The target is a protein from Acidianus that contains a UreE urease accessory N-terminal domain. Its site combines a charged patch, a stretch of methionine-rich surface and the largely nonpolar tail of the chain. The binder is a helical minibinder of 94 residues. Nothing here is measured: every structure and every effect on binding is a prediction.

Target sequence: MKLIKKVGNEKELGTNNVTIVYADRQCFERLRCKIITEDGKEIIVNLRGISLNDGDIFETDEGKLVLIKRKPEEVIAFSLNDLSEAFKLGFELGNMHMRVMLRNNEVIIPTDMGKELLLEKLKEYKPYTKKEVFIPNLEPTVVMINF

Starting binder: DDDDDDDDDEKELLKVLLDIIRERLKDDPELVEAFEKMIENGASADDVLDAFWFVQRYVFRYSDDDELVERLSKVRAEIYEAYFAWEERARRRR

This is the structural model for those sequences.
């Protein structure tokens, strides 16, 4: 089945008679993905001009309501202890073009580049892993380059 | 001299980076050609990493080619691994 229109968000609407599905971060960022439900059905996401946010409810071409939630992923986290340590970590993450979620004295990064590579490279900052809904709020700055 | 060794090390890194790009993106010859030309024109390893990140973000955001998105993700891991190994060697030589 295919998503055809956004009808609202769980924060504003009741969640009666909705199917809840969890989608990867790539789905929310690209607005193009295929979600496989627990019963093996396919939900096709191909949205143009329509945003997709955590908790959004969509009507499908089969007349069903689907509530789309962000799926947690494995991340690497660092606890911020002092200004000098935070500055050094930020500098290293910037040099790697790392996307970052800064939250509650934690610096959180995704593992797309390679979990073990990142853990070894950044070991002096005492990284730890956990499952988290990763929503970056700091992005590297890069000058536009024409090829 | 040590300066000559550093120049040779970066030229060797650029060869490794380009080999990774050529092998992993062989189905994307326009991208391969773009990186080849920037290296021929004197780009540094840092320039190549910056350009690669920019290309990856544009393809991720705007391209319909899901296989290219996946290929670029794998290439990122390989080129940064090569860059970190080179950076570590350069630091130990000083």
């Amino acid at each position: 089945m295919k998503l055809i229109k956004k009808v609202g968000n769980e924060k504003e609407l009741g969640t009666n008679n909705v199917t809840i599905v969890y989608a990867d971060r790539q789905c929310f960022e690209r607005l193009r993905c295929k979600i496989i439900t627990e019963d093996g059905k396919e939900i096709i996401v191909n949205l143009r001009g329509i945003s997709l946010n955590d908790g959004d409810i969509f009507e499908t071409d089969e007349g069903k309501l689907v509530l789309i939630k962000r799926k947690p992923e494995e991340v690497i986290a660092f606890s911020l202890n002092d200004l000098s340590e935070a500055f050094k970590l930020g500098f290293e993450l910037g040099n790697m073009h790392m996307r970052v979620m800064l939250r509650n004295n934690e610096v959180i990064i995704p593992t797309d580049m390679g979990k073990e590579l990142l853990l070894e490279k950044l070991k002096e900052y005492k990284p730890y892993t956990k499952k988290e809904v990763f929503i970056p709020n700091l992005e590297p700055t890069v000058v536009m380059i024409n090829f | 001299d040590d300066d000559d060794d550093d120049d040779d090390d970066e030229k060797e890194l650029l060869k490794v980076l380009l080999d990774i790009i050529r092998e992993r993106l062989k189905d994307d010859p326009e991208l391969v050609e773009a990186f080849e030309k920037m290296i021929e024109n004197g780009a540094s390893a840092d320039d190549v990493l910056d350009a690669f990140w920019f290309v990856q973000r544009y393809v991720f955001r705007y391209s319909d080619d899901d296989e290219l998105v996946e290929r670029l993700s794998k290439v990122r891991a390989e080129i940064y691994e090569a860059y970190f190994a080179w950076e570590e060697r350069a630091r130990r030589r000083r």

At the outset, the binder's third helix and the following loop run past the target's H97, R99 and the charged patch of E29, R30 and R32. Its fourth helix reaches the target's M96, M113, L117 and K121, while parts of its second and third helices meet the tail, which ends at F147. Each candidate carries replacements in the binder and is compared with the parent, the best design so far.

Is A34R+E81D+F84M predicted to bind more tightly or more loosely than the parent? More loosely, with no reliable placement on the target. In the parent, A34 touches target F147, E81 rests on target L117, and F84 lies among target M96, M113, L117 and K121. Flexible methionine may fill that space less well than a ring, though any of the replacements could be responsible.

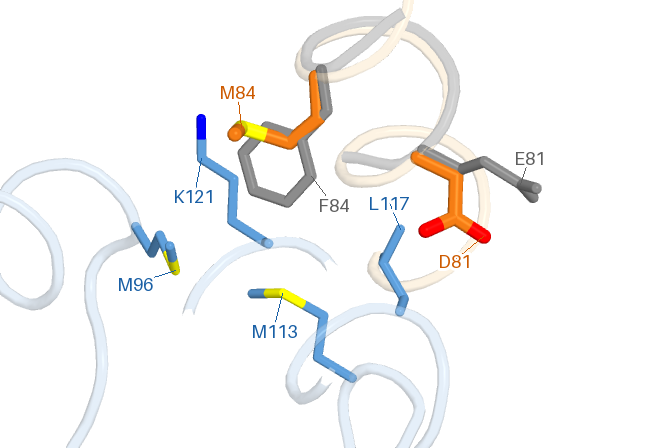
F84M and E81D, overlaid on the parent's pose near target M96, M113, L117 and K121, with old side chains gray, new ones orange and target residues blue. Throughout, dashed lines are the polar contacts of just the one model drawn; the discussion ignores those that don't recur across predictions.

Does L49Q+R76N+Y80H compromise binding? Yes, in the prediction, which yields no dependable complex. The parent's L49 only grazes target H97, but R76 hydrogen-bonds to that residue's backbone, and Y80 covers target M96 and M113 while hydrogen-bonding to H97 and the M96 backbone. Asparagine probably lacks arginine's reach, and histidine offers less nonpolar surface than tyrosine.

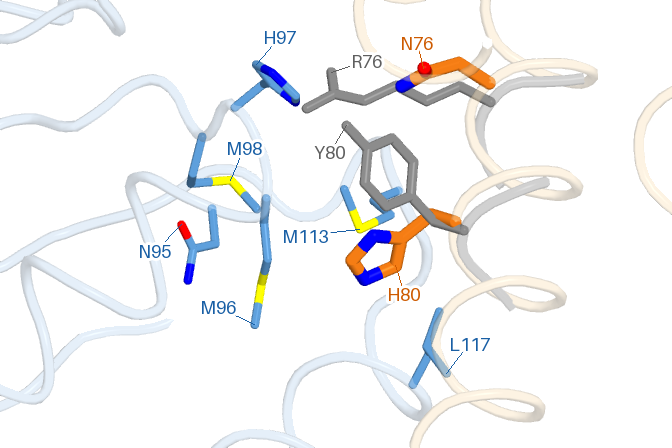
Y80H and R76N, overlaid on the parent's pose near target M96, H97 and M113.

How does predicted binding shift, if at all, with A51S+E87M? It shifts downward, and the binder's position becomes uncertain. Serine puts a hydroxyl where A51 meets the ring of target F147, and uncharged methionine cannot keep E87's salt bridge to target K121. Either could be costly.

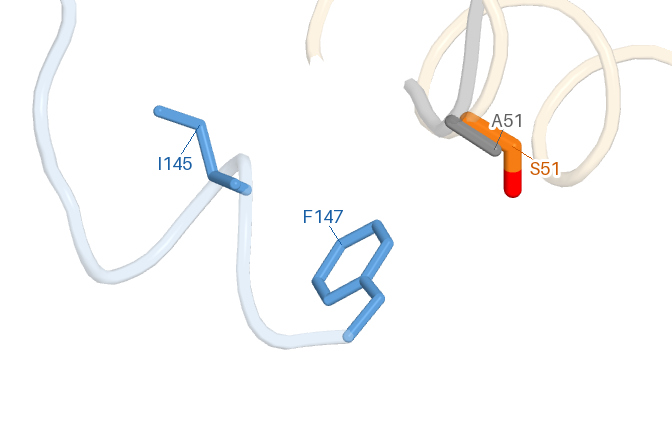
A51S beside target I145 and F147.

Does L49I+E81N lose or gain affinity? It is expected to lose, and no convincing arrangement emerges. L49 has only a glancing contact with target H97, while E81 leans on target L117. A short polar side chain may be a poor neighbor for that leucine, and isoleucine is less suited to a helix than leucine.

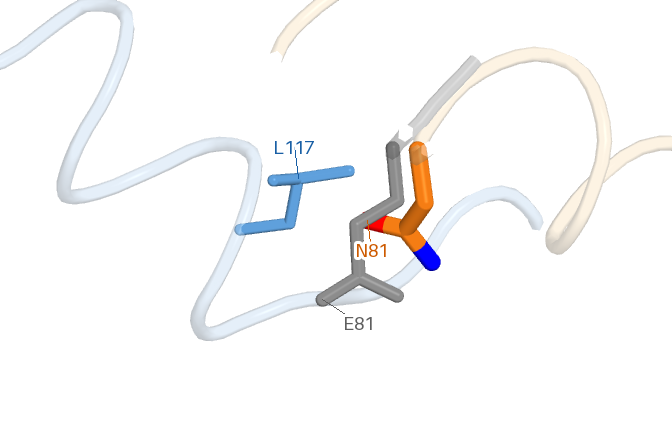
E81N beside target L117.

Is binding impaired by Y80F+F84Y+E87S? Yes, the computed binding is impaired, and the docking is unresolved. Y80 gives up the hydroxyl available to target H97 and the M96 backbone, F84 acquires one beside target M96, M113 and L117, and E87 loses the charge that pairs with target K121. Keeping both rings is not enough in this combination.

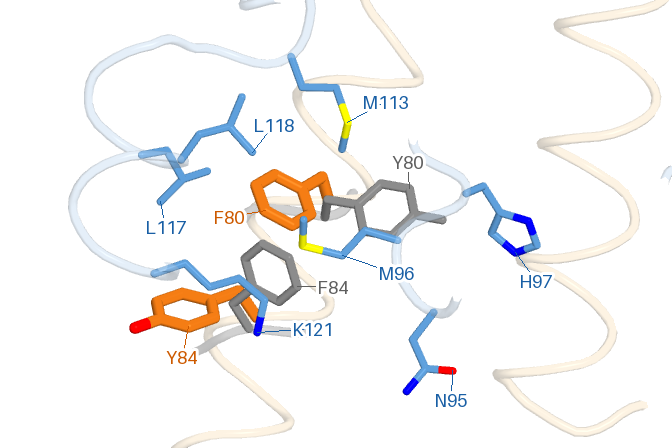
Y80F and F84Y among target M96, H97, M113, L117 and K121.

Is A51V+F60R+F84Y a tighter or a looser binder? Looser, as modelled, with no trustworthy fit. Valine adds bulk where A51 meets target F147, and the hydroxyl at 84 returns. The parent's F60 lies across target Q26, E29 and R30, so arginine there would bring a positive charge close to R30, a plausible liability.

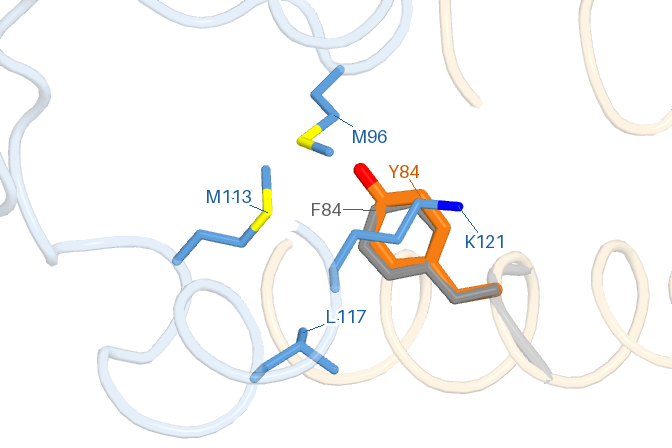
F84Y, overlaid on the parent's pose near target M96, M113, L117 and K121.

Does R57K+R76G compromise binding? The prediction says it does, and leaves the complex undefined. The parent's R57 sits near the like charge of target R99, and lysine would preserve that mismatch. Glycine removes the side chain with which R76 reaches the backbone of target H97, and may also loosen the fourth helix.

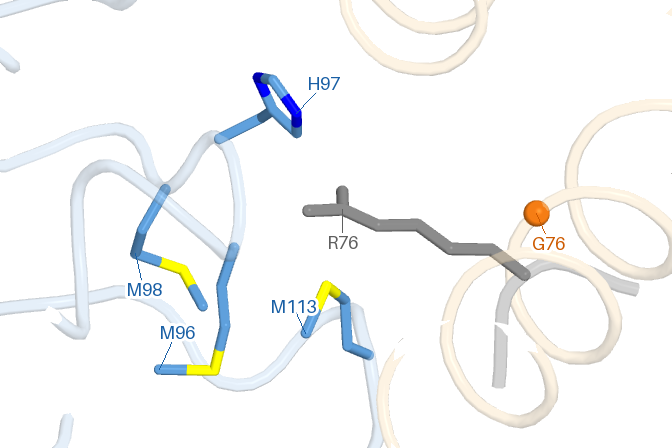
R76G near target M96, H97, M98 and M113.

Which way does computed binding move with D50N+F60L+S63D? Downward, without a credible placement. D50 hydrogen-bonds to target H97, which neutral asparagine might do less well. F60 and S63 both take part in backbone hydrogen bonds with target R30. Those could in principle survive, but leucine lacks the flat face that F60 presents to target Q26, E29 and R30.

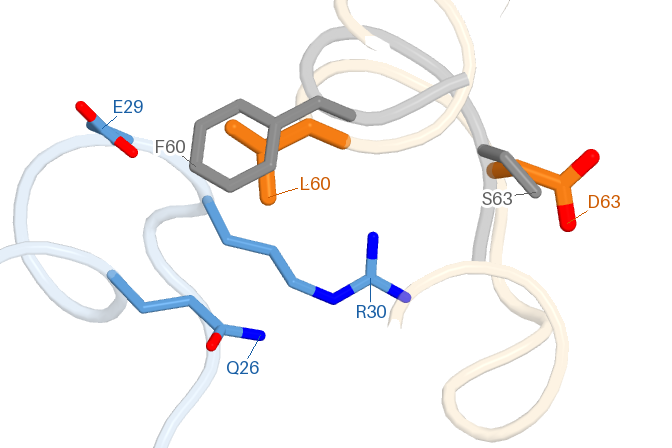
F60L and S63D beside target Q26, E29 and R30.

Does F35L+D64S+R76L lose or gain affinity? It loses predicted affinity and finds no settled position. The parent's F35 rests against target F147, D64 forms a salt bridge with target R32, and R76 bonds to the backbone of target H97. A ring, a negative charge and a hydrogen-bond donor disappear together, so their costs cannot be separated.

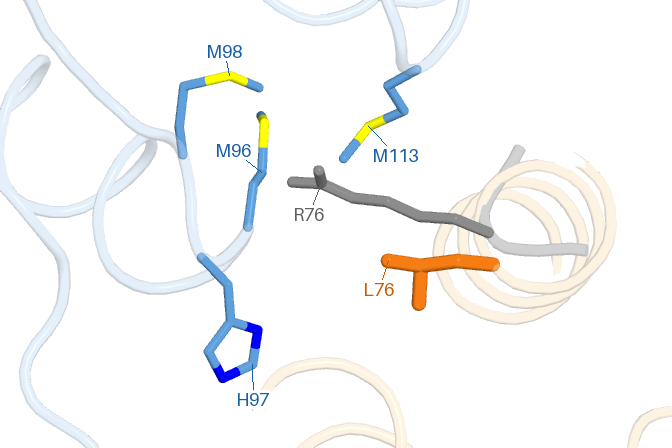
R76L, overlaid on the parent's pose near target M96, H97 and M113.

Is binding impaired by F54H+D66S? It is predicted to be, and how the chains would meet is unclear. Histidine is more polar than F54, which lies against target M144. Serine cannot reproduce D66's salt bridges to target R30 and R32, which may help anchor the start of the fourth helix.

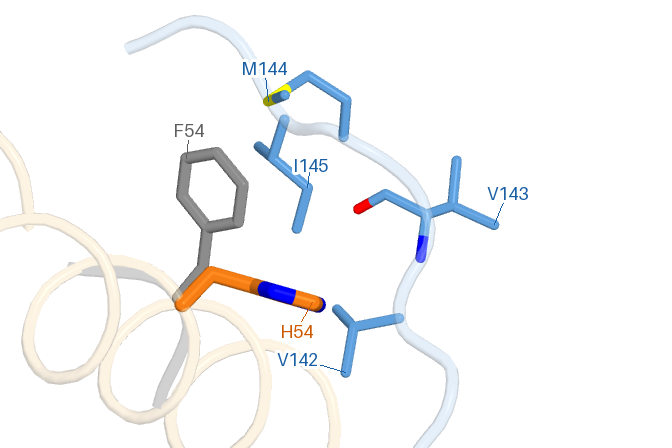
F54H, overlaid on the parent's pose along target V142 to I145.

Is R57Q+V59D+E87I expected to hold the target more tightly or more loosely? More loosely, with no dependable docking. Glutamine should relieve the repulsion between R57 and target R99, but any benefit is hidden. Isoleucine forfeits E87's pairing with target K121, and aspartate at 59, where valine just brushes target R30, may disturb the binder's own helix.

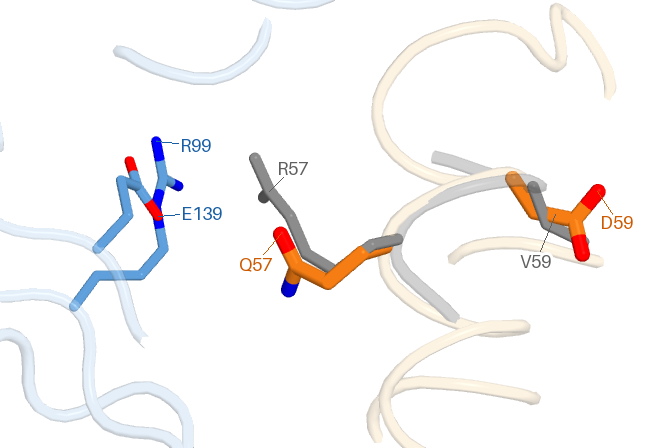
R57Q and V59D, overlaid on the parent's pose near target R99 and E139.

Does D64A+E81D compromise binding? Yes, predicted binding suffers and the placement is again uncertain. Alanine cannot form D64's salt bridge with target R32. Aspartate keeps the charge of E81 but draws it toward the helix, leaving less carbon chain to meet target L117.

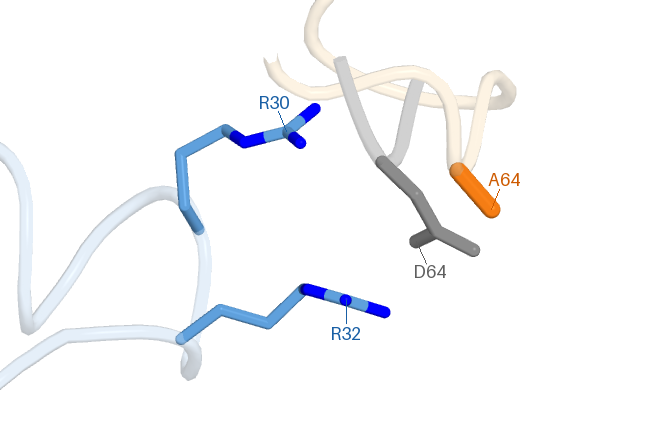
D64A beside target R30 and R32.

How does binding shift, if at all, with F60Y+A77P? It shifts upward in the prediction, and this candidate becomes the parent. Y60 keeps the ring against target E29 and R30 and the backbone hydrogen bond with R30, and adds a hydrogen bond to E29. P77 settles against target M113, which alanine only skims. Meanwhile L49 closes on target H97, and Y80 loses its bond to the target's M96 backbone. Either replacement could supply the gain.

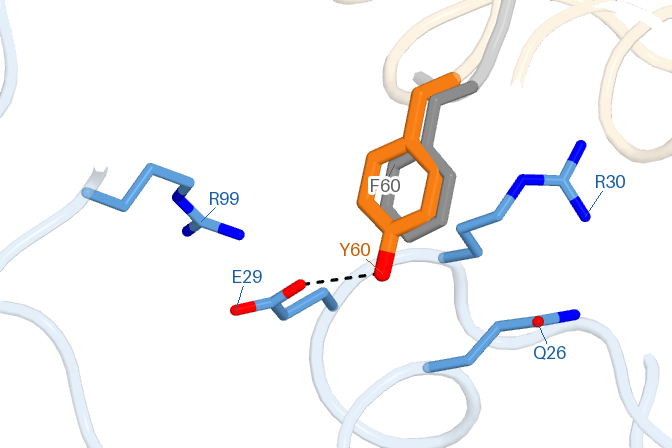
F60Y beside target Q26, E29, R30 and R99.

Does L31I+D46Q+R57E lose or gain affinity? It gains a great deal of predicted affinity and takes over as parent. Residue 31 has no lasting target contact in either form, and Q46 only grazes target N95. The clearest change is at 57, where an arginine that brushes target E139 becomes a glutamate salt-bridged to target R99. That pairing is the likeliest cause, though it is not tested alone. The gain comes even as R61 nears the like charge of R99, and L49, R76 and Y80 lose contacts with target H97.

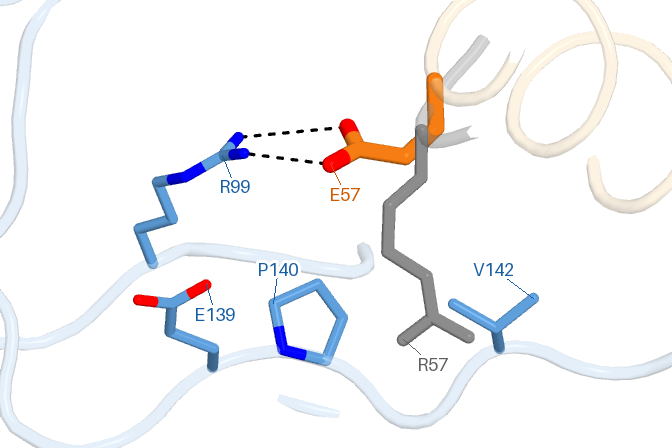
R57E among target R99, E139, P140 and V142.

Is binding impaired by D8A+W53F+F54S? No, it is predicted to be about preserved, and the parent stays. Residue 8 makes no steady target contact. F53 keeps tryptophan's contacts with target H97 and P140 but not V142. S54 also leaves V142, yet still touches target V143 and I145 and hydrogen-bonds to the V143 backbone. Elsewhere, M38 and A51 leave target F147 while E57 meets V142, so gains and losses may cancel.

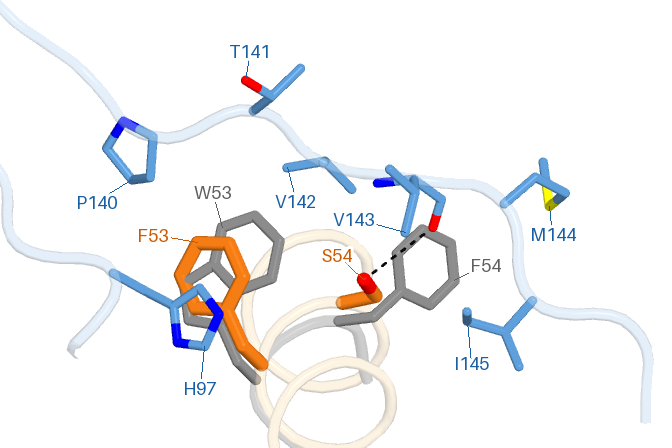
W53F and F54S near target H97 and P140 to I145.

Is V55W+F84Q a tighter or a looser binder? Far looser by prediction, with no reliable complex. V55 only skims target F147, and tryptophan may be too large for that spot. Glutamine substitutes a polar amide for the F84 ring amid target M96, M113, L117 and K121. This fits the other setbacks involving 84, although that position never changes alone.

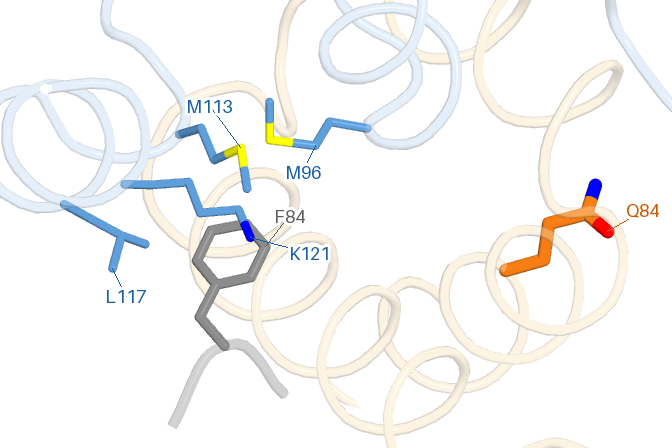
F84Q, overlaid on the parent's pose near target M96, M113, L117 and K121.

Does L49F+W53F compromise binding? No, computed binding is about level, so the parent is kept. F49 brushes target N95 and H97, where leucine has no steady contact, and F53 covers target H97, P140 and V142 as tryptophan does. E57 and R61 gain contact with V142, while A51 leaves target F147 and R76 and Y80 lose contacts with target M96. The smaller ring appears adequate at 53.

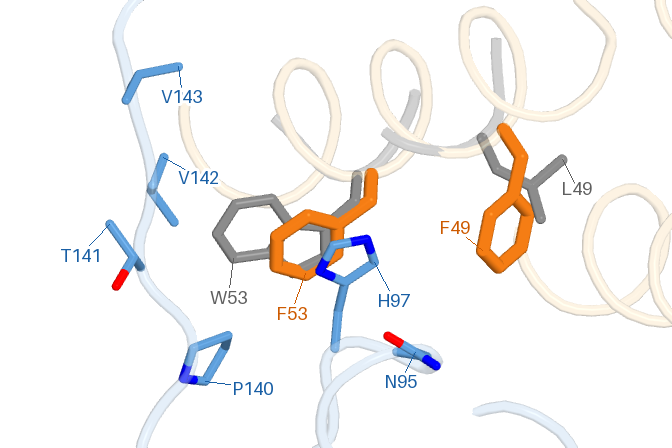
W53F and L49F near target N95, H97, P140 and V142.

How does predicted binding shift with D5E+E81A? It shifts upward, and both replacements are carried forward. Residue 5 has no steady target contact before or after, and A81 touches target L117 just as glutamate does, so the contacts do not explain the gain. Alanine may simply suit a helix facing a leucine better than glutamate, aspartate or asparagine.

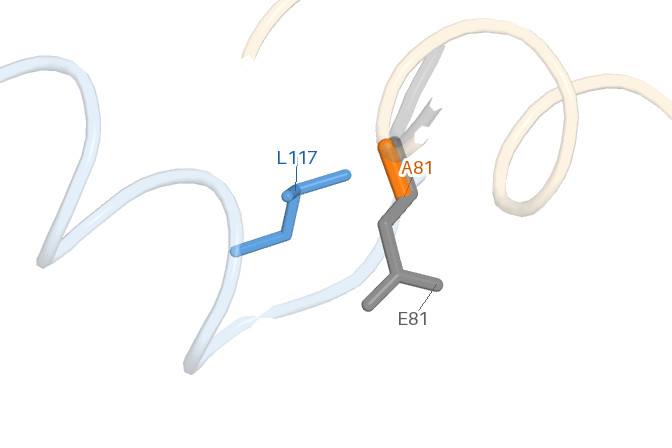
E81A beside target L117.

That candidate is the best overall. It carries D5E+L31I+D46Q+R57E+F60Y+A77P+E81A, has a confidently modelled interface, and is predicted to bind far better than the starting design.

Final binder: DDDDEDDDDEKELLKVLLDIIRERLKDDPEIVEAFEKMIENGASAQDVLDAFWFVQEYVYRYSDDDELVERLSKVRPEIYAAYFAWEERARRRR

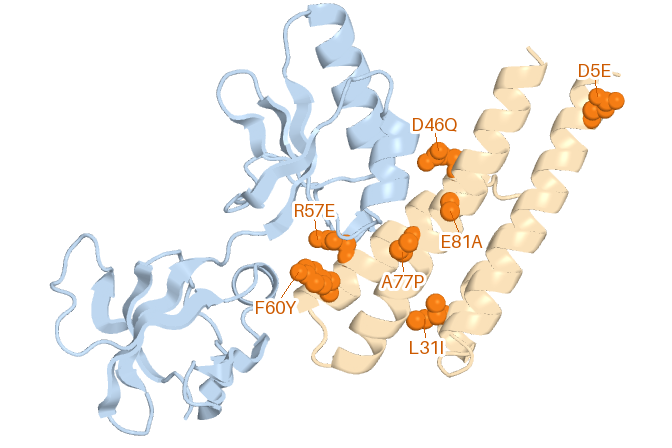
The whole final complex, with the target pale blue, the binder pale orange and side chains that differ from the start shown as orange spheres.

What does this target want from a binder? The predictions favor acids facing its basic residues: E57 at target R99, D66 at target R30 and R32, and E87 at target K121. They favor rings at binder positions 53, 60, 80 and 84. Tryptophan or phenylalanine serves at 53, over target H97 and P140. Tyrosine at 60 lies on target R30 and bonds to E29, while Y80 and F84 cover target M96 and M113, with the small nonpolar P77 and A81 alongside, against target M113 and L117. The binder's D50 and R76 add hydrogen bonds to target H97 and the M96 backbone, and its loop at 63 and 64 makes backbone bonds with target R30 and R32. Contacts with the end of the target's tail appear more negotiable.

The predictions discourage a positive charge at 57, giving up the rings at 60 or 84, a hydroxyl at 84, short polar residues at 81, shortening R76, and removing the acids at 64, 66 or 87. Because every candidate combines replacements, these are tendencies rather than isolated effects.